The target is H/ACA ribonucleoprotein complex subunit 2: MSDTETPSTTLYVSPIADPLMGGKLNARAMKLVKKAATSKNLRRGVPEVLKAIRKGQKGMVLLAADVYPVDVIAHVPAYCEKKGIPYAYVPSRQALGTACQTKRAASVVLVTEPKEDSTYTKTYEQVHKGVVAINPYL

The starting nanobody, numbered sequentially along its chain, is: QVQLQESGGGLVQAGGSLRLSCAASGSSVSRYNMTWYRQAPGKQREWVATMTPDGEIFYASSVEGRFTLSRDNAKNTVYLQMNSLKPEDTAVYYCNLRKRGTHYWGQGTQVTVSS

Predicted starting complex, target first:
């Protein structure tokens, strides 16, 4: 019997996962996702995120860097660039899922652009500034 | 016109340190996002660290805790202090200045980390 070695989910990073957030920005991003999920200002999953962007929803996209196979989300960055939507990678789909207030991993989310008095506006602005600063395609 | 000149690359043993410098002319390092990228042979360019004009610094997960980005406004220069270097850090390192959506690149400096 052969044991097929696959990358560990905690060690796997997609070769196209760039920019990949470090701990400071990632922690802010997880806080933001939790706040957005609580206020129902979050879209989760590739079909829902792409549909929202196609229909003109503004916001910021976060992709998990440990999604395998990479084809599952590989087309999302190019679409965001085409539509002018800021995006960046976070290290863990499990952490992203937890921030979404769910037991399941999350591969991609859209945090919708806050309205003026949204409870997550300050956190959104902090993460957005970071995402724009680190992403060369925006 | 904006020009960036990287320096400080070289050959170093694993566990060692190097400090990269990026001297800018034609624009102030304090007014725009300053970023280091790296590219290893046969791999895509990878974001390493960014400093915003107000001095906030972001690091990629792969380098956080080992690399330190800093800025000297009087010399119009940014620095990347690289500690605890690993063979995986071997790459050409590029300095980048982002002005109004336009990216300006230096020529790159080679960092080689031997085991």
């Amino acid at each position: 019997m052969s044991d097929t070695e696959t990358p560990s989910t905690t060690l796997y990073v997609s070769p196209i996962a760039d920019p990949l957030m470090g701990g400071k920005l990632n922690a802010r991003a997880m806080k933001l996702v939790k706040k957005a999920a609580t206020s129902k200002n979050l879209r989760r999953g590739v079909p829902e995120v792409l549909k929202a962007i196609r229909k003109g929803q503004k916001g910021m996209v976060l992709l998990a860097a440990d999604v395998y196979p990479v084809d599952v989300i590989a087309h999302v960055p190019a679409y965001c660039e085409k539509k002018g939507i800021p995006y960046a990678y976070v290290p863990s789909r499990q952490a992203l899922g937890t921030a979404c207030q769910t037991k399941r991993a999350a591969s991609v989310v859209l945090v919708t652009e806050p309205k003026e008095d949204s409870t997550y506006t300050k956190t959104y602005e902090q993460v957005h500034k970071g995402v724009v600063a680190i992403n060369p395609y925006l | 016109q904006v020009q960036l000149q990287e320096s400080g690359g070289g050959l170093v043993q694993a566990g060692g340190s190097l400090r990269l410098s990026c001297a800018a002319s034609g624009s102030s390092v304090s007014r725009y996002n300053m970023t280091w990228y790296r590219q290893a042979p046969g791999k895509q360019r990878e974001w390493v660290a960014t400093m915003t004009p107000d001095g906030e610094i972001f690091y990629a997960s792969s380098v956080e805790g080992r690399f330190t980005l800093s800025r000297d406004n009087a010399k119009n220069t940014v620095y990347l202090q690289m500690n605890s270097l690993k063979p995986e850090d071997t790459a050409v390192y590029y300095c980048n200045l982002r002005k109004r959506g336009t990216h300006y690149w230096g020529q790159g400096t080679q960092v080689t980390v031997s085991s």

All structures and binding effects described here are calculated, and only experiments could confirm them.

The nanobody variant p.Thr50Ile with p.Arg98Glu is a much poorer predicted binder than the starting sequence, which remains the working design. Originally, Thr50 in CDR2 rests against target Ala133, while Arg98 in CDR3 hydrogen-bonds to the backbone of target Val132, Asn135 and Leu138, where a helix gives way to a loop. The variant has no reliable pose, but glutamate cannot donate those bonds and may be repelled by the carbonyl oxygens.

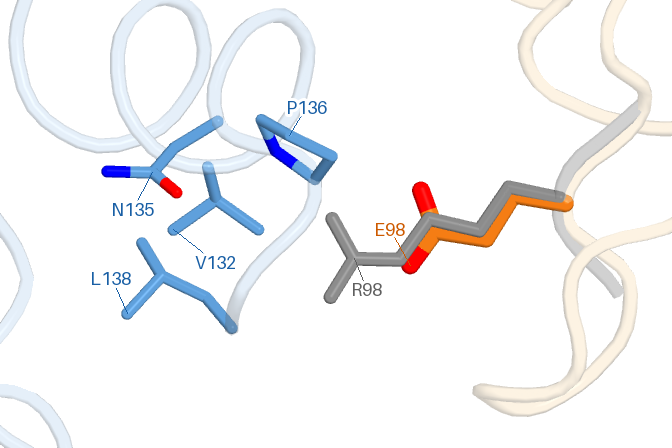
p.Arg98Glu is overlaid on the earlier pose near target Val132, Asn135 and Leu138, with the old side chain gray, the new one orange and target residues blue. Only one of the repeated predictions is pictured each time, with dashes for its possible hydrogen bonds; the text follows the consensus of the predictions, so the two can differ.

Pairing p.Thr50Leu with p.Arg98Ala is predicted to weaken binding greatly. No dependable complex emerges. Alanine adds no negative charge, so losing arginine's backbone bonds may be damaging enough, although leucine could also crowd target Ala133.

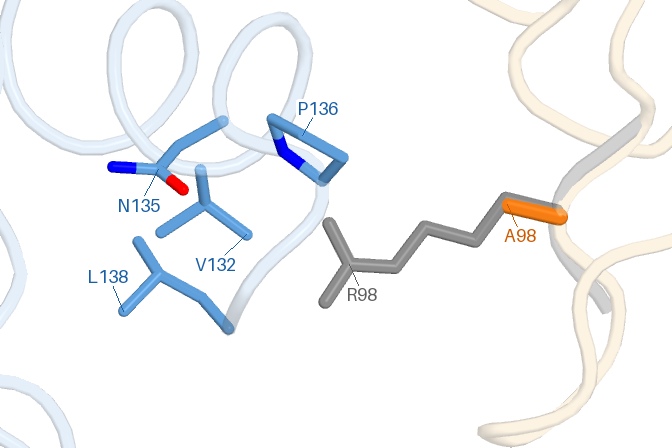
p.Arg98Ala is overlaid on the earlier pose beside target Val132, Asn135 and Leu138.

With p.Glu56Gln and p.Phe58Thr, both in CDR2, the nanobody is a far poorer predicted binder. Glu56 forms salt bridges with target Arg28 and Lys129, and Phe58 lies against the target's helical residues Leu25, Gly130 and Ile134. The new contacts are uncertain, but removing both the charge and the ring plausibly costs electrostatic attraction and hydrophobic burial.

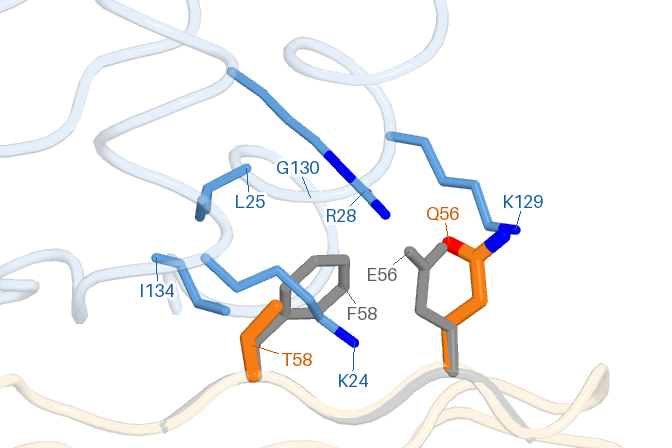
p.Phe58Thr and p.Glu56Gln are superimposed on the earlier pose among target Leu25, Arg28, Lys129 and Ile134.

Together, p.Glu56Ser, p.Ile57Val and p.Arg98Ala are predicted to weaken binding severely. The variant cannot be placed reliably. Ile57 hydrogen-bonds to target Lys24 through its backbone, which valine shares, so the missing Glu56 and Arg98 side chains are the likelier causes.

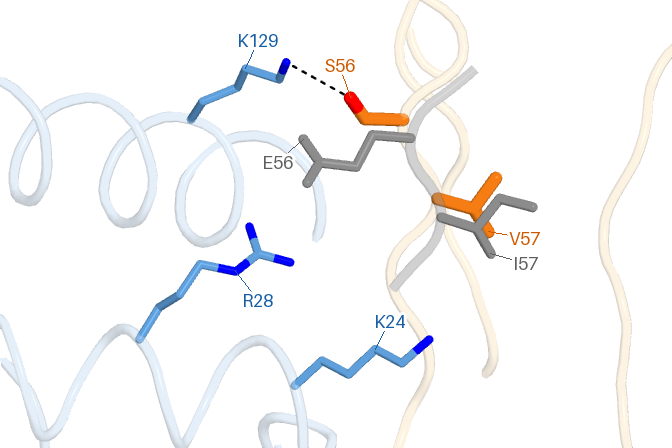
p.Glu56Ser and p.Ile57Val appear with target Lys24, Arg28 and Lys129.

The combination of p.Asp54Ser and p.Ile57Val gives a much poorer predicted binder. Asp54 in CDR2 forms a salt bridge with target Lys129 that neutral serine cannot reproduce. That loss may contribute, although the variant's pose is unresolved.

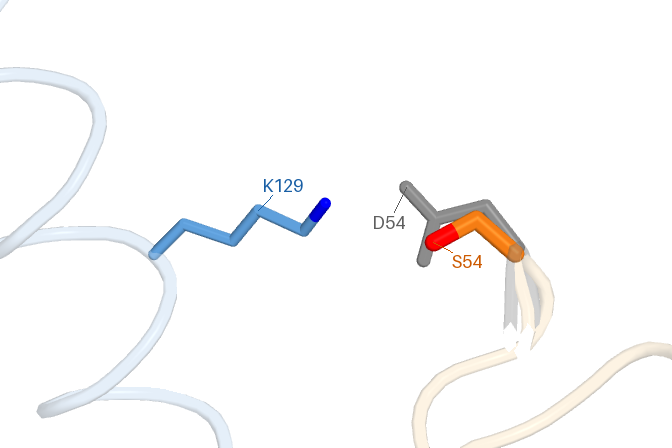
p.Asp54Ser is laid onto the earlier pose near target Lys129.

Introducing p.Ile57Leu and p.Thr102Val is predicted to weaken binding. Ile57 engages target Lys24 through its main chain, Thr102 in CDR3 has no persistent partner, and the variant adopts no trustworthy pose. The contacts do not explain this result.

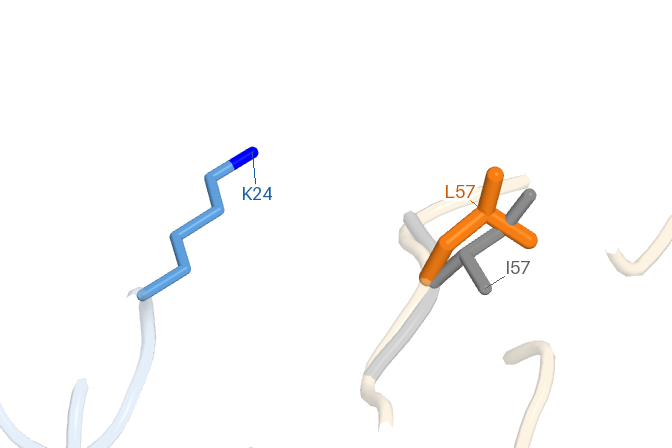
p.Ile57Leu is shown with target Lys24.

The variant carrying p.Asn33Gln and p.Glu56Asp is a far poorer predicted binder. Its placement is uncertain, but both substitutions change length while preserving chemistry. Glutamine may crowd target Ala133, which Asn33 in CDR1 touches, and aspartate may fall short of target Arg28 and Lys129.

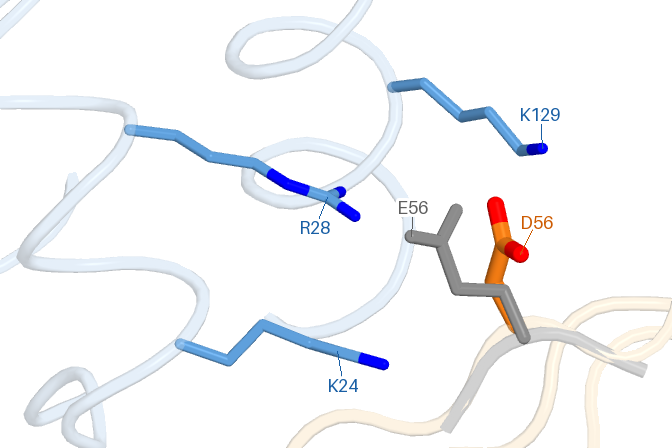
p.Glu56Asp is overlaid on the earlier pose near target Lys24, Arg28 and Lys129.

Combining p.Asp54Gly with p.Phe58Tyr is predicted to weaken binding sharply. No clear binding mode is found. Tyrosine retains a ring suited to target Leu25, Gly130 and Ile134, whereas glycine removes the charge facing target Lys129 and may loosen CDR2.

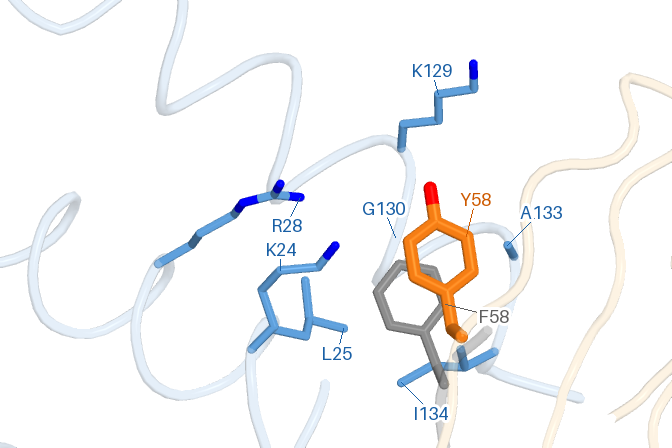
p.Phe58Tyr appears among target Leu25, Gly130, Ala133 and Ile134.

The substitutions p.Asp54Gly, p.Ile57Val and p.Tyr59Asp yield a much poorer predicted binder, so the working design is still the starting sequence. There, Tyr59 in CDR2 hydrogen-bonds to target loop residue Gly22, backbone to backbone. The variant's geometry is undetermined, but altered loop flexibility could disturb this bond while the Asp54 salt bridge is also missing.

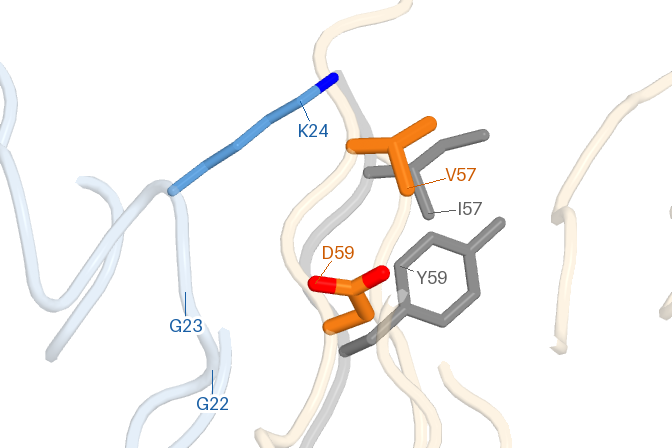
p.Tyr59Asp and p.Ile57Val are shown with target Gly22, Gly23 and Lys24.

The combination of p.Ile57Thr and p.Phe58Tyr gives a better predicted binder and becomes the working design. Tyr58 keeps the contacts with target Leu25, Gly130 and Ile134 and also reaches Ala133, while Thr57 no longer holds the backbone bond to target Lys24. Broader aromatic coverage may outweigh that loss. However, the same tyrosine fares badly alongside p.Asp54Gly, and neither substitution can be credited alone.

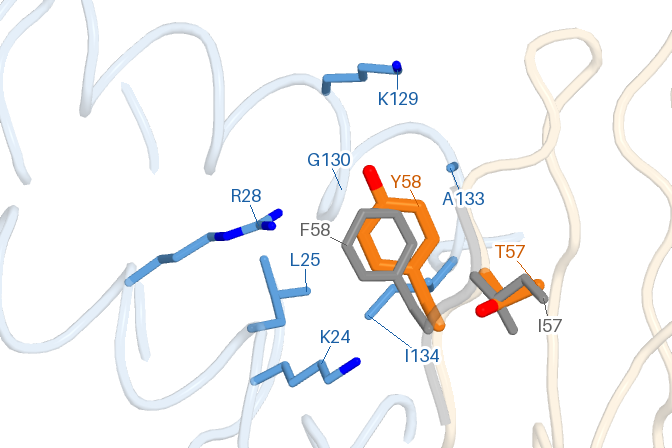
p.Phe58Tyr and p.Ile57Thr appear with target Lys24, Leu25, Gly130, Ala133 and Ile134.

Adding p.Asp54Asn and p.Tyr59Glu to this working design is predicted to weaken binding. Asn54 loses the salt bridge to target Lys129, whereas Glu59 preserves the backbone bond to target Gly22. Target Ala133 now meets binder Asn33 instead of Tyr58. The lost charge pair and reduced ring contact are both possible causes.

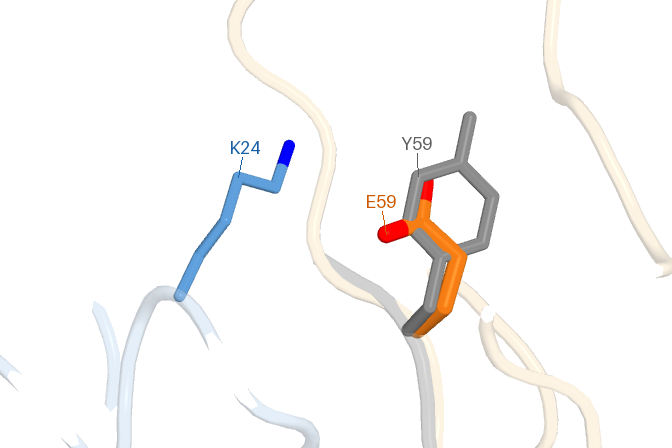
p.Tyr59Glu is shown near target Lys24.

With p.Glu56Ile, p.Tyr58Arg and p.Tyr59Asn, the nanobody is a much poorer predicted binder. It has no credible pose. Isoleucine cannot maintain the salt bridge to target Arg28, and arginine probably suits the nonpolar patch beneath Tyr58 badly.

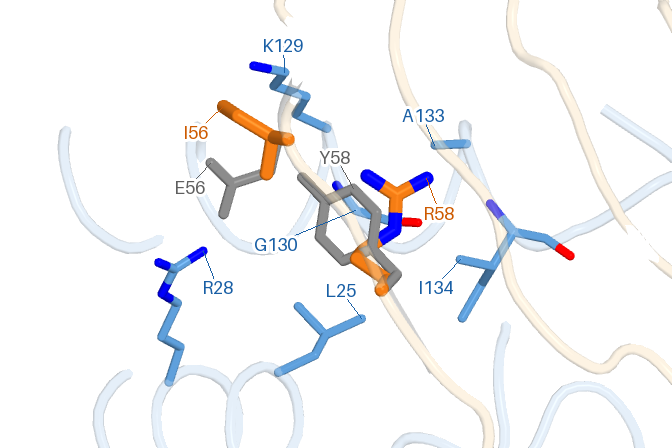
p.Tyr58Arg and p.Glu56Ile are laid onto the earlier pose near target Leu25, Arg28, Lys129 and Ile134.

Jointly, p.Asp54Gln and p.Tyr58Lys are predicted to weaken binding greatly. Although the new arrangement is uncertain, glutamine lacks the charge that pairs with target Lys129, and a flexible, charged lysine seems a poor replacement for a flat ring against target Leu25 and Ile134.

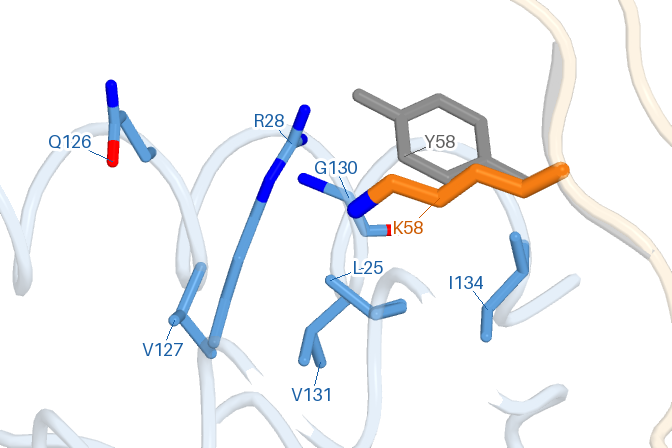
p.Tyr58Lys is superimposed on the earlier pose among target Leu25, Arg28, Gly130 and Ile134.

The variant with p.Asp54Ser and p.Tyr58Arg is a far poorer predicted binder. Its pose is also unresolved. It gives up the same salt bridge and ring, and the added positive charge may be repelled by target Arg28 and Lys129.

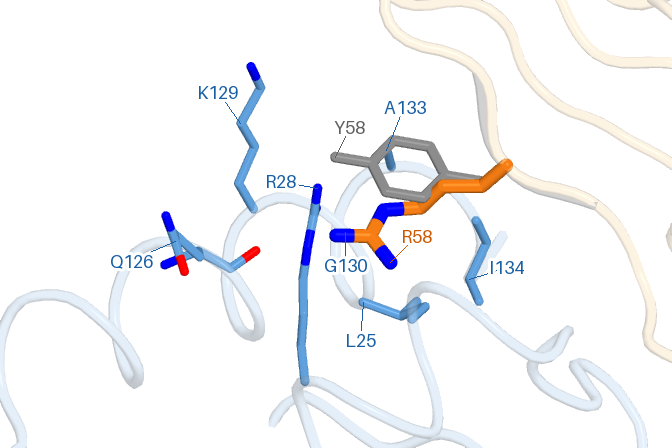
p.Tyr58Arg is overlaid on the earlier pose beside target Leu25, Arg28, Lys129 and Ile134.

Introducing p.Val29Leu and p.Arg100Gly leaves predicted binding essentially unchanged, and neither is retained. These CDR1 and CDR3 positions make no lasting contact with the target before or after substitution, which probably explains their tolerance.

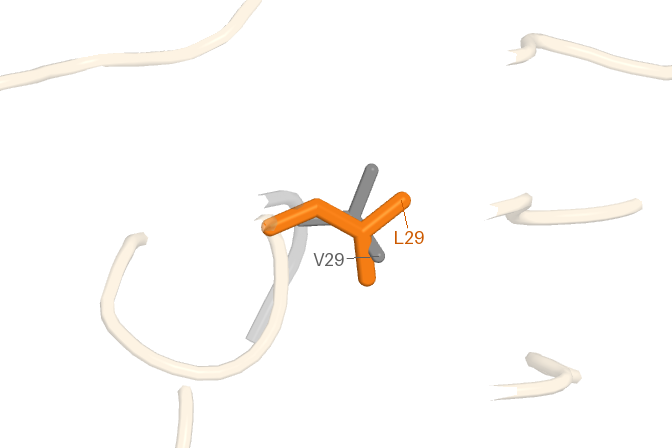
p.Val29Leu is shown with no target residue close enough to draw.

Pairing p.Tyr58Asn with p.Arg98Met is predicted to weaken binding severely. No reliable complex is obtained. Small, polar asparagine is unlikely to cover the target's hydrophobic patch, and methionine, although long, cannot donate arginine's hydrogen bonds to the backbone of target Val132, Asn135 and Leu138.

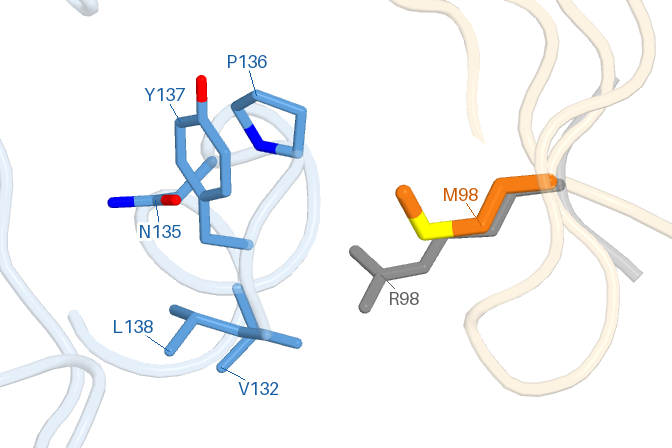
p.Arg98Met is laid onto the earlier pose near target Val132, Asn135 and Leu138.

Together, p.Met34Ser and p.Tyr59Gln are predicted to strengthen binding, and both enter the working design. Position 34 in CDR1 has no stable target contact in either form, and Gln59 only grazes target Gly22, where Tyr59 made a backbone bond. Elsewhere, binder Asn33 gains contact with target Ala133, Arg98 bonds to that residue's backbone, and Glu56 forms a salt bridge with target Lys24. In the framework, Tyr37 loses contact with target Pro136, and Trp47 with target Asp18 and Pro19. The substituted residues' own contacts do not explain the gain, which may reflect an indirect adjustment of the interface.

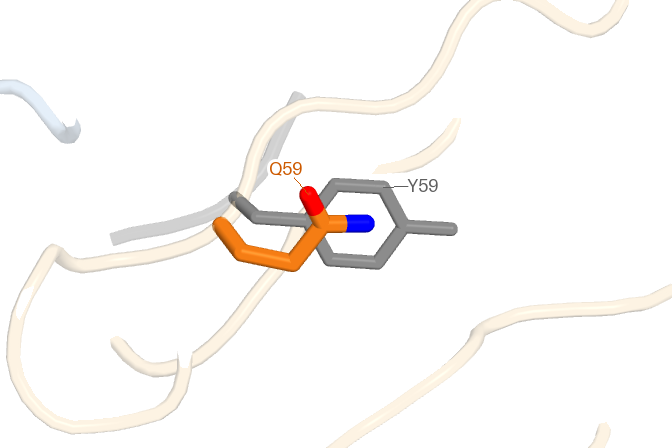
p.Tyr59Gln appears without target residues, none being near enough to draw.

The variant adding p.Arg31Lys, p.Asn33Asp and p.Thr52Leu is a better predicted binder and becomes the working design. Position 31 in CDR1 still has no steady partner, and Asp33 lies against target Ala133 as asparagine did. In CDR2, Leu52 only brushes target Lys129 and Ala133, whereas Thr52 rested against Lys129. The pose shifts: binder Tyr37 bonds to the backbone of target Ile134 and regains Pro136, and binder Trp47 recovers its backbone bond to target Asp18. Meanwhile, Thr50 leaves target Ala133, and Asp54 and Glu56 lose their salt bridges to target Lys129. Better framework seating may compensate for these losses, though no single substitution can be assigned the effect.

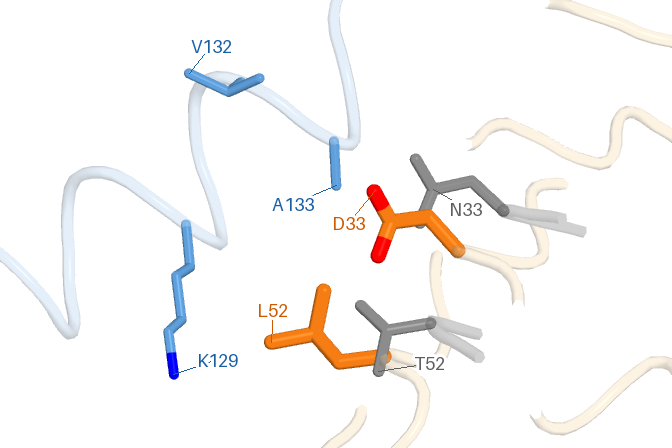
p.Asn33Asp and p.Thr52Leu are shown with target Lys129, Val132 and Ala133.

The best design overall carries p.Arg31Lys, p.Asn33Asp, p.Met34Ser, p.Thr52Leu, p.Ile57Thr, p.Phe58Tyr and p.Tyr59Gln. It is a far better predicted binder than the start, with a confidently modelled interface. Its sequence is: QVQLQESGGGLVQAGGSLRLSCAASGSSVSKYDSTWYRQAPGKQREWVATMLPDGETYQASSVEGRFTLSRDNAKNTVYLQMNSLKPEDTAVYYCNLRKRGTHYWGQGTQVTVSS

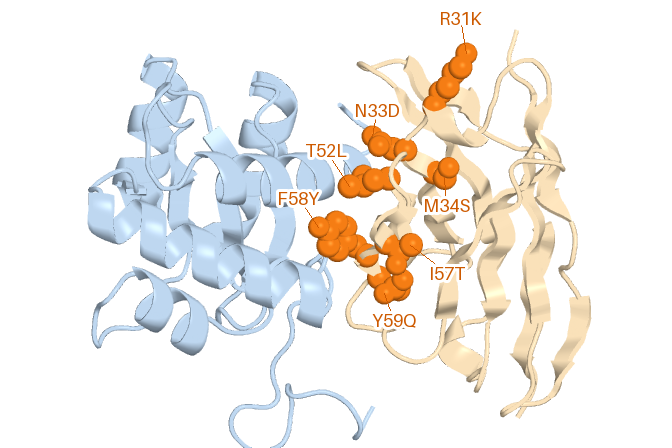
The final complex shows the target in pale blue and the binder in pale orange, with side chains that differ from the start as orange spheres.

For this target, the predictions favor an aromatic ring at binder position 58, glutamate at 56 and arginine at 98, although every variant changes several residues and individual roles remain inferences. In the final model, Tyr58 covers target Lys24, Leu25 and Gly130 and hydrogen-bonds to Arg28. Glu56 pairs with target Lys24 and Arg28, while Arg98 bonds to the backbone of target Leu138. Compact Asp33 and Thr50 fit against target Ala133 and Ile134, respectively, and the backbones of Thr57 and Gln59 again bond to target Lys24 and Gly22. Around them, binder Tyr37, His103 and Trp105 set rings against target Pro136, while Trp47, Ser61 and Glu64 engage the target stretch from Asp18 to Gly23.

The predictions disfavor charged or small polar residues at 58, shortening or neutralizing Glu56, and replacing Arg98. Bulkier residues at 50 are suspect, but are tested only alongside the loss of Arg98. Asp54 is best retained, since every variant replacing it is a poorer predicted binder, even though its salt bridge is absent from the final pose.